Fitting a nanobody to a helix and a strand edge on a GNAT acetyltransferase

An exposed strand edge needs backbone hydrogen bonds, while the face of a helix needs side chains of matching shape and polarity. A binder that spans both has to shield greasy surface from water without leaving nearby polar groups unsatisfied. That is the problem posed by this site on a GNAT family acetyltransferase from Bacteroidota. All structures and binding outcomes here come from computer prediction, not from measurement.

Target sequence: MKIDICNKEDIKAIVDGLNAYNLEKVSALSSIWTPLEFNIKNNNDVVVGGVLAGINYWNGLEIKILWVEENYRQQGFGSALLSHLEHEAKI

Starting nanobody sequence: EVQLVESGGGLVQPGGSLRLSCAASGSLSDFFYMAWYRQAPGKGRELVAGIYSDGRTEYADSVKGRFTISRDNAKNTLYLQMNSLRPEDTAVYYCAFLKDPPGTRTILLYWGQGTLVTVSS

Predicted starting complex, target first:
Amino acid sequence: MKIDICNKEDIKAIVDGLNAYNLEKVSALSSIWTPLEFNIKNNNDVVVGGVLAGINYWNGLEIKILWVEENYRQQGFGSALLSHLEHEAKI
Amino acid sequence: EVQLVESGGGLVQPGGSLRLSCAASGSLSDFFYMAWYRQAPGKGRELVAGIYSDGRTEYADSVKGRFTISRDNAKNTLYLQMNSLRPEDTAVYYCAFLKDPPGTRTILLYWGQGTLVTVSS
């Protein structure tokens, strides 16, 4: 009789199987990280900002980076962008 | 491409009223946010009023109760009704629209060229 030592791939398969079983038994949200990433461009096709965000496991919006060119900062665009991203996250 | 044209500015006495218009070359339903900004001489540009696609509005504290933002989707026009005008309301007023075109990773920000409002006795 030969007893083999589990390798990394065997351990991952066991953990993945347990996670799949648990998700089936607990009606958990199946959400995985869903990227929401865009550039912001003005009338002249110039990039003036960008968003690096996503929808997490809890179906919540996480903003990693929201960058706006200095001349556009503190002009209320942050709230409008946040509201729009929250709407996109509910799709 | 969307073009925005402001109109309705002018000279008015303190306590007076003006209505600004921002005519868009495209449908207003394409934008998730539409707003009025102003810039006084030597000052930075500031938000005056904004309206979201769902109809929610927001106002700068300095204009609450005096200004009203509205839209007419049939005319593709955004409005700013300005009442009880004060000398500190003197500025160039700009409209700005935000659009998220389907199937792209780019949010588009459109600005008008501005209309001057002068409040002076």
């Amino acid at each position: 009789m030969k007893i083999d030592i589990c390798n990394k791939e065997d351990i991952k398969a066991i953990v993945d199987g347990l996670n799949a079983y648990n998700l089936e038994k607990v009606s958990a949200l199946s959400s995985i990280w869903t990227p929401l990433e865009f550039n912001i461009k003005n009338n002249n096709d110039v990039v003036v900002g960008g968003v690096l965000a996503g929808i997490n496991y809890w179906n919540g919006l996480e903003i990693k980076i929201l960058w706006v060119e200095e001349n556009y900062r503190q002009q209320g665009f942050g709230s409008a962008l946040l509201s729009h991203l929250e709407h996109e996250a509910k799709i | 491409e969307v073009q925005l044209v402001e109109s309705g500015g002018g000279l008015v006495q303190p306590g007076g009223s003006l209505r600004l218009s921002c005519a868009a070359s495209g449908s207003l339903s394409d934008f998730f946010y539409m707003a009025w900004y102003r810039q006084a001489p030597g000052k930075g540009r500031e938000l005056v009023a904004g309206i979201y696609s769902d109809g929610r509005t927001e106002y700068a504290d300095s204009v609450k109760g005096r200004f009203t933002i509205s839209r007419d989707n049939a005319k593709n026009t955004l409005y700013l009704q300005m009442n009880s005008l004060r000398p500190e309301d003197t500025a160039v007023y700009y409209c700005a629209f935000l659009k998220d075109p389907p199937g792209t990773r780019t949010i588009l920000l459109y600005w008008g060229q501005g209309t001057l409002v002068t409040v002076s006795s």

Residues are numbered sequentially along each chain, without an antibody numbering scheme. The nanobody's CDR3 pairs with the target strand at Asn39 and Lys41, while CDR1 and CDR2 face the helix carrying Ala80, Ser83 and His84. Framework Tyr37 meets the target's Gln75 and Phe77. Each mutant is built from the current lead, initially the starting nanobody, and compared with it.

We begin with L109Q in CDR3. Leu109 rests against the target's Tyr72 and Phe77, and its backbone bonds to Lys41 and Asn43. Predicted affinity is lower, so the starting nanobody stays. The model finds no reliable placement for the mutant, but a polar amide is probably a poor replacement for leucine beside aromatic rings.

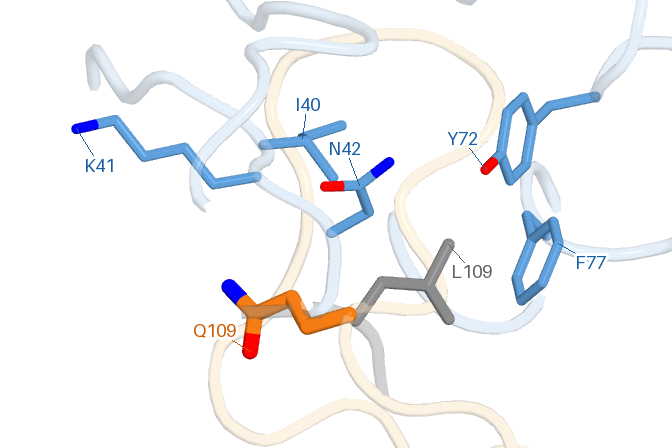
L109Q is overlaid on the earlier pose near the target's Tyr72 and Phe77, with the old side chain gray, the new one orange and target residues blue. Here and below, any dashes link polar atoms that lie close in one sampled model; the discussion ignores those that don't recur across predictions.

The next mutant combines Y52A, R56H and Y110F. In CDR2, Tyr52 covers the target's Ala80 and Ser83, and Arg56 hydrogen-bonds to Ser83; in CDR3, Tyr110 touches the target's Asn43. This mutant is less likely to bind, by the model, and is dropped. Its pose is uncertain. Reduced coverage of the helix could be responsible, though the mutations cannot be judged separately.

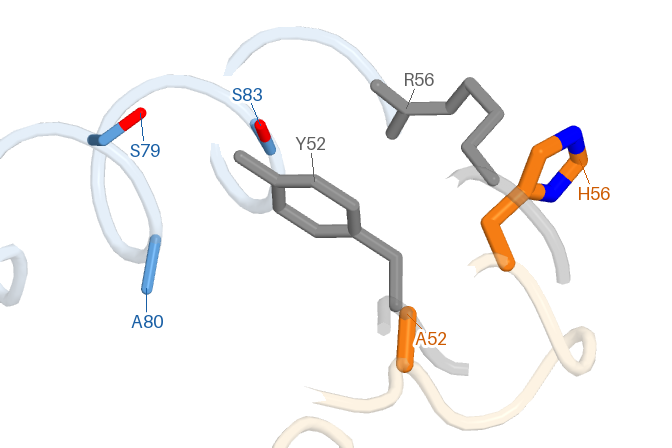
Y52A and R56H are shown with the target's Ser79, Ala80 and Ser83.

F32V, Y33M and D100F come next. CDR1 residues Phe32 and Tyr33 contact the target's His84 and Ala80, respectively. Asp100 in CDR3 hydrogen-bonds to His84 but sits near the target's like-charged Glu88. The set is predicted to stabilize the complex and becomes the current lead. Val32 now reaches Ala80 as well as His84, Met33 meets Phe77 and Ala80, and Phe100 lies against Phe38 and His84. Neighboring contacts also rearrange. Relief of charge repulsion and a better nonpolar fit are both plausible, but no single mutation can take the credit.

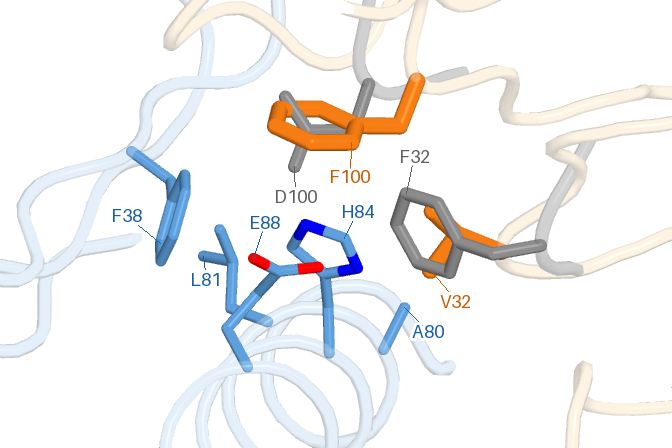
D100F and F32V are shown with the target's Phe38, Ala80, His84 and Glu88.

Another mutant carries M33T, Y52F and L98I. Met33 touches the target's Phe77 and Ala80, Tyr52 touches Ser79 and Ala80, and Leu98 in CDR3 leans on Phe77. It comes out far behind in the prediction, with no dependable pose, and is discarded. Threonine and isoleucine branch close to the backbone and may fit poorly around Phe77, although the lost tyrosine hydroxyl could also matter.

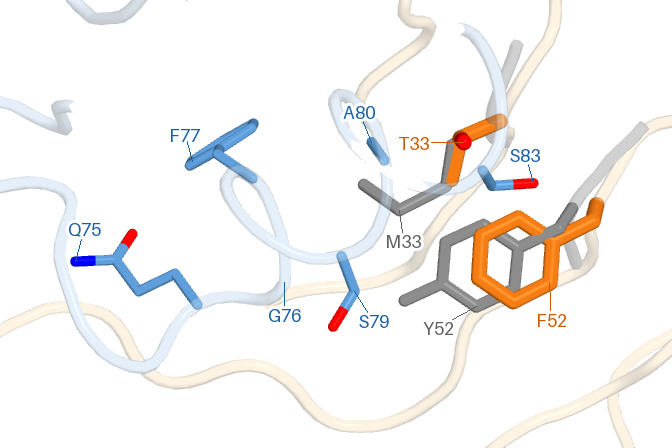
Y52F and M33T are overlaid on the earlier pose beside the target's Phe77, Ser79 and Ala80.

Y52R, R105S and I107G alter the helix contact at Tyr52 along with the strand-pairing part of CDR3. Arg105 forms a salt bridge with the target's Glu37 and a backbone bond with Asn39. Ile107 pairs with Asn39 and Lys41 while its side chain meets Ile40 and His84. The mutations are expected to reduce affinity sharply and are not kept. The model cannot settle on a complex. Serine cannot supply the salt bridge, and glycine probably both leaves a cavity and loosens the loop.

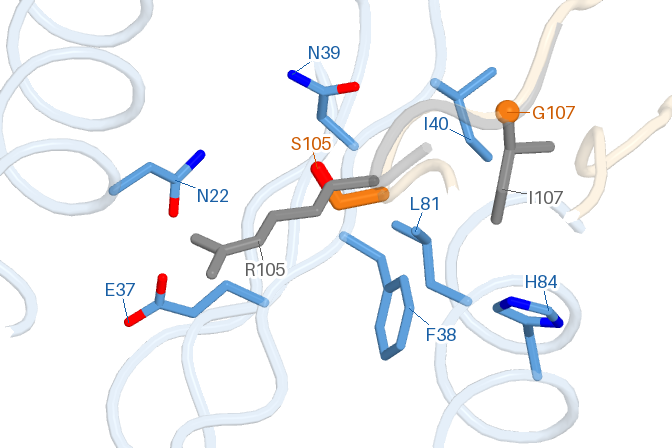
I107G and R105S are shown with the target's Glu37, Asn39, Ile40 and His84.

Y52H, on its own, replaces the tyrosine lying over the target's Ser79 and Ala80. Predicted affinity falls, and tyrosine stays. His52 touches Ser83 instead, and the binder's Leu109 loses its contact with the target's Asn42. The smaller, more polar ring seems to cover this stretch of helix less well.

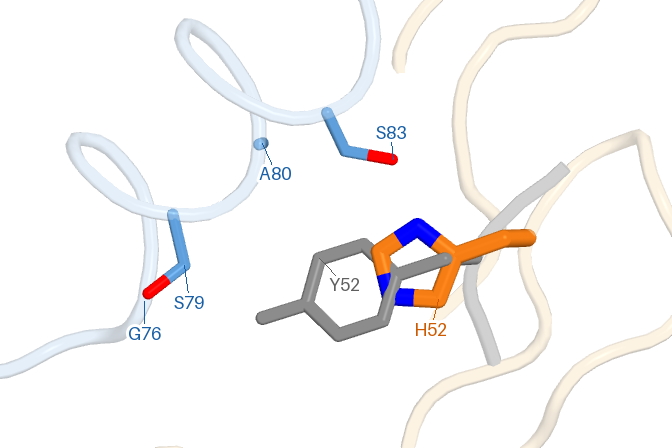
Y52H is shown with the target's Gly76, Ser79, Ala80 and Ser83.

L98F, F100Y and I107D all fall in CDR3, where Leu98 meets the target's Phe77, Phe100 meets Phe38 and His84, and Ile107 meets Ile40 and His84. The mutant is much less likely to bind, by the model, and is set aside. No trustworthy pose emerges. A charge beside Ile40 or extra bulk beside Phe77 could be costly, but a combined result does not condemn each mutation.

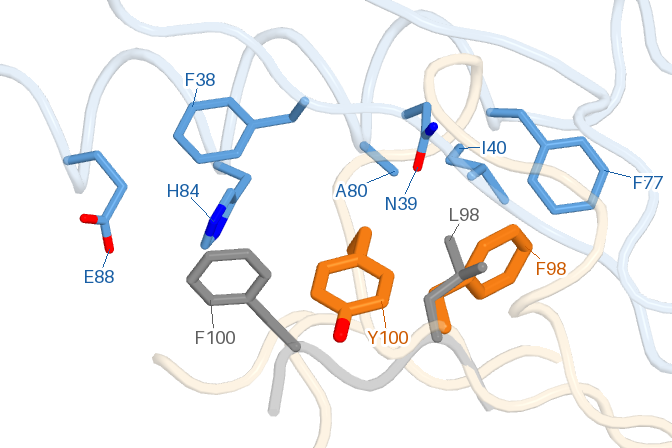
F100Y and L98F are overlaid on the earlier pose near the target's Phe38, Ile40, Phe77 and His84.

L109N changes a leucine that now contacts the target's Asn42 and Phe77 and makes a backbone bond to Lys41. It is predicted to destabilize the complex severely, so leucine remains. The mutant's placement is unresolved. Asparagine is close to leucine in size, so this result, together with the glutamine one, suggests that the position needs a nonpolar side chain.

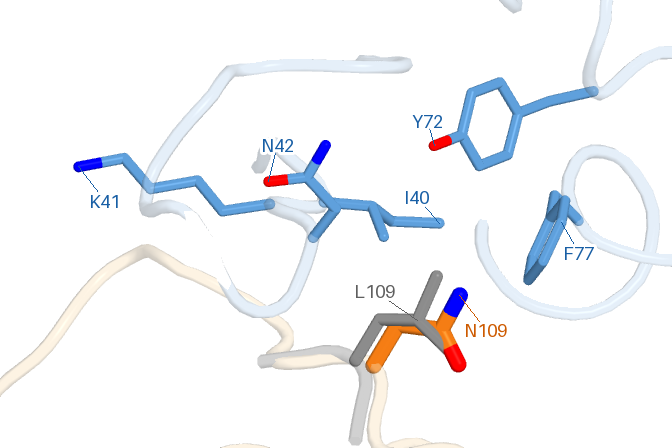
L109N is shown with the target's Lys41, Asn42, Tyr72 and Phe77.

The following mutant joins L98I, T106K and Y110R. Leu98 sits against the target's Phe77, Thr106 hydrogen-bonds to Asn39 and touches Lys41, and Tyr110 only grazes Asn43. Predicted affinity is much lower, and the current lead holds. With no credible pose to inspect, we can only suspect repulsion between the added positive charge and Lys41, or a poor fit for isoleucine.

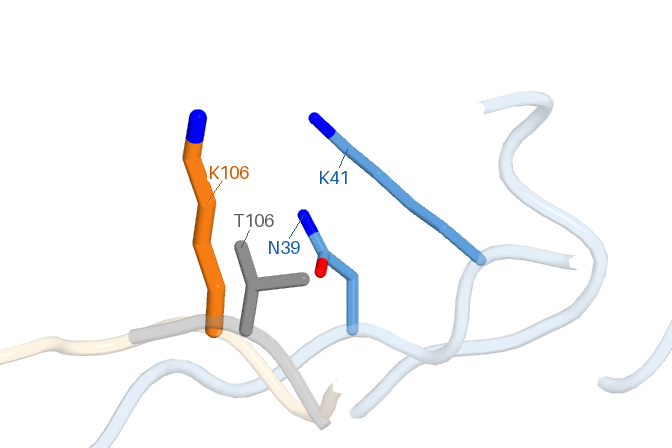
T106K is shown with the target's Asn39 and Lys41.

S53R changes a CDR2 serine that has no lasting contact with the target. The mutant comes out ahead in the prediction and becomes the current lead. Arg53 hydrogen-bonds to the target's His84 and His87, lies along His87 and forms a salt bridge with Glu88. Its length and positive charge probably let it use a polar patch that serine cannot reach.

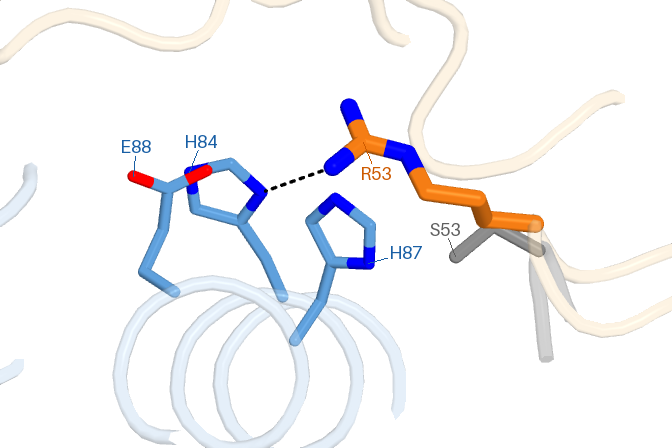
S53R is shown with the target's His84, His87 and Glu88.

F100Y, now alone, adds a hydroxyl to the ring that contacts the target's Phe38 and His84. It is expected to enhance affinity and is carried forward. Tyr100 keeps the same partners, and the binder's Met33 regains a contact with the target's Phe77. The hydroxyl shows no new hydrogen bond, so the contacts do not fully explain the gain. The earlier combination containing F100Y probably suffered from its other mutations.

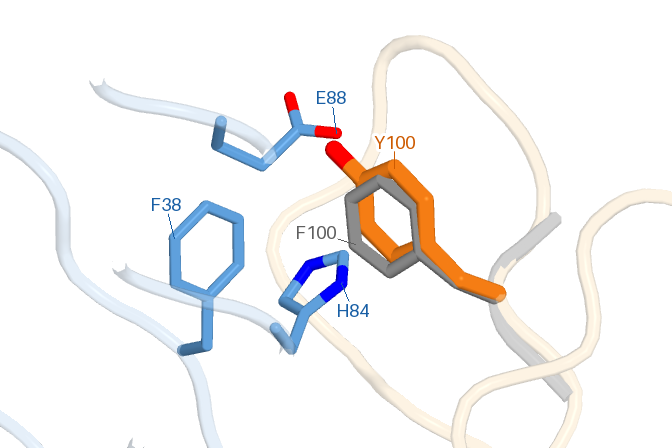
F100Y is shown with the target's Phe38, His84 and Glu88.

L98F is also tested alone, at a leucine now nestled against the target's Ile40 and Phe77. The mutant falls far behind in the prediction and is rejected. The model cannot place it with any certainty. A rigid phenyl ring may simply be too large for the space between strand and helix.

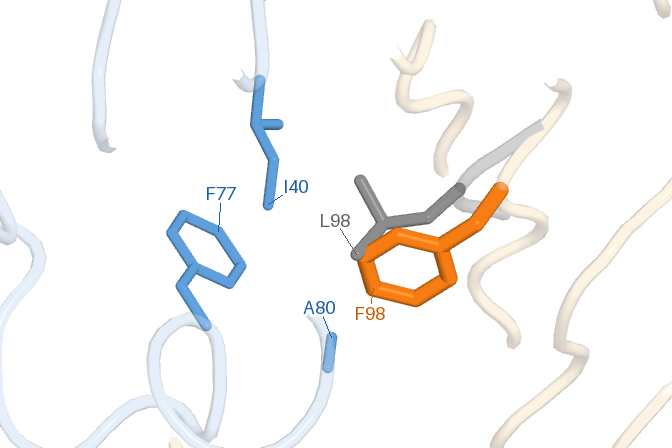
L98F is shown with the target's Ile40, Phe77 and Ala80.

Y52H is then applied to the updated lead, whose Tyr52 still spans the target's Ser79 and Ala80. The mutant is less likely to bind, by the model, and is not adopted. His52 retains only Ser79, while the binder's Met33 loses Phe77 and its Leu98 loses Ile40. Tyrosine may therefore help seat the neighboring nonpolar contacts as well as its own.

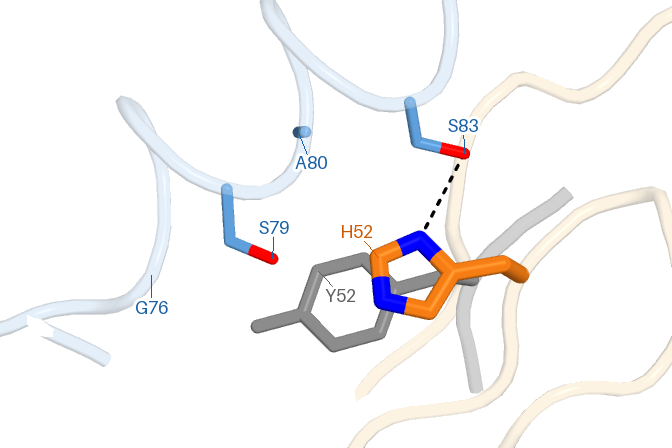
Y52H is shown in this background with the target's Ser79, Ala80 and Ser83.

R53G and L109Y arrive together. In the current lead, Arg53 touches and hydrogen-bonds to the target's His87, while Leu109 meets Asn42 and Phe77 and pairs with Lys41. Predicted affinity drops steeply, and neither is kept. Gly53 makes no stable contact. Tyr109 preserves leucine's contacts and adds Tyr72, but the nanobody shifts, and its framework Tyr37 and Trp111 lose the target's Phe77. The missing arginine, crowding by tyrosine or both could be responsible.

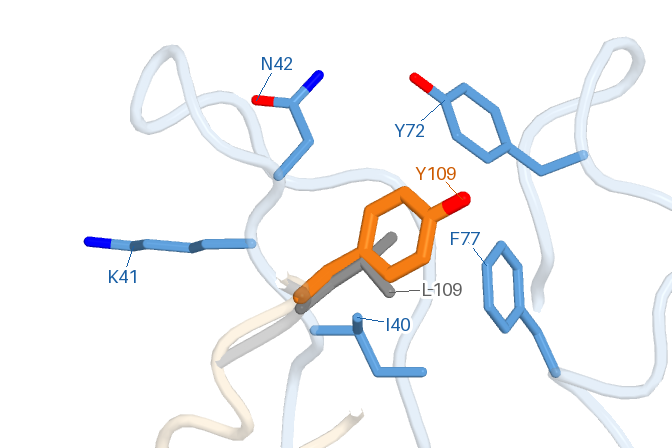
L109Y is shown with the target's Lys41, Asn42, Tyr72 and Phe77.

D30G and L108Y change a CDR1 aspartate with no persistent target contact and a CDR3 leucine that just brushes the target's Lys41. The pair is predicted to stabilize the complex and gives the new current lead. Neither new residue engages the target more than before. Elsewhere, the binder's Arg53 comes to rest on His84, and the Asp54 backbone bonds to Ser83, although Asp54 also nears the target's like-charged Glu86. The benefit may be indirect, perhaps through loop shape, and cannot be assigned to either mutation.

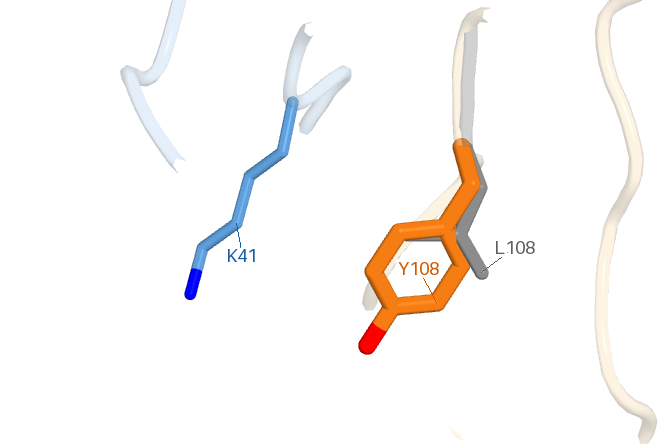
L108Y is shown with the target's Lys41.

V32S, L98I and T104R form the next mutant. Val32 contacts the target's Ala80 and His84, Leu98 contacts Ile40 and Phe77, and Thr104 in CDR3 skims Phe38. They are expected to reduce affinity greatly and are discarded. No convincing pose results, but serine would offer less nonpolar surface to the helix. L98I recurs in mutants that fare badly, though never alone, so its part remains unproven.

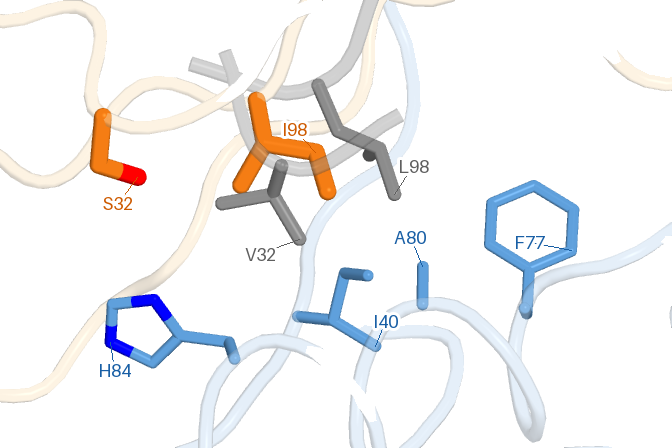
L98I and V32S are shown with the target's Ile40, Phe77, Ala80 and His84.

L98F is tried on this lead too, replacing the leucine between the target's Ile40 and Phe77. It comes out far behind in the prediction, and leucine stays. Phe98 touches Phe77 and Ala80 but not Ile40. The binder's Val32 and Tyr52 lose Ala80 and its Tyr37 loses Phe77, which suggests that the ring displaces its neighbors. New contacts, including a salt bridge from the binder's Arg56 to the target's Glu86, evidently do not compensate.

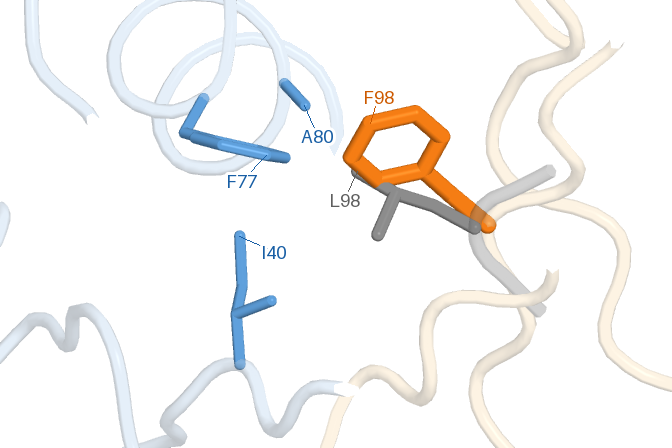
L98F is shown in this background with the target's Ile40, Phe77 and Ala80.

The best design overall carries D30G, F32V, Y33M, S53R, D100Y (by way of phenylalanine) and L108Y. It is far more likely to bind than the starting nanobody, by the model, and its interface is predicted with confidence.

Final nanobody sequence: EVQLVESGGGLVQPGGSLRLSCAASGSLSGFVMMAWYRQAPGKGRELVAGIYRDGRTEYADSVKGRFTISRDNAKNTLYLQMNSLRPEDTAVYYCAFLKYPPGTRTIYLYWGQGTLVTVSS

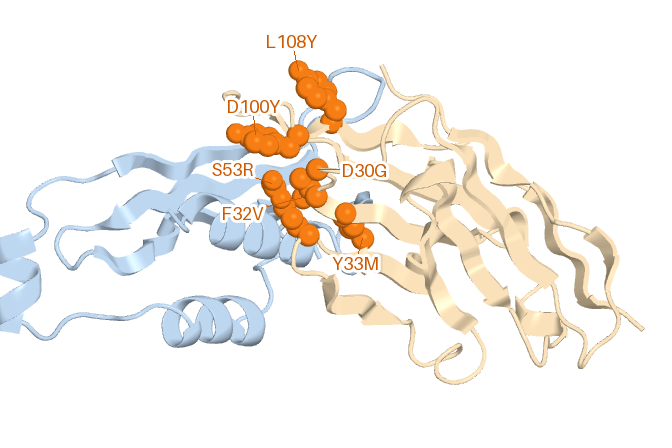
The whole final complex is shown with the target pale blue, the nanobody pale orange and the side chains that differ from the start as orange spheres.

For this target, the predictions favor a close nonpolar fit around Ile40, Phe77 and Ala80. That means leucine at binder positions 98 and 109 and tyrosine at 52, accompanied by Val32, Met33 and framework Tyr37. They also favor keeping Arg105, Thr106 and Ile107 along the target strand from Glu37 to Lys41, though these were only changed in combinations. Farther along the helix, they favor an aromatic ring at 100, preferably tyrosine, against the target's Phe38 and His84, and arginine at 53 reaching His84, His87 and Glu88. The clearest things to avoid are phenylalanine at 98, polar amides at 109 and histidine at 52. More tentatively, the predictions discourage acidic side chains near the target's Glu88 or Ile40 and added positive charge beside its Lys41.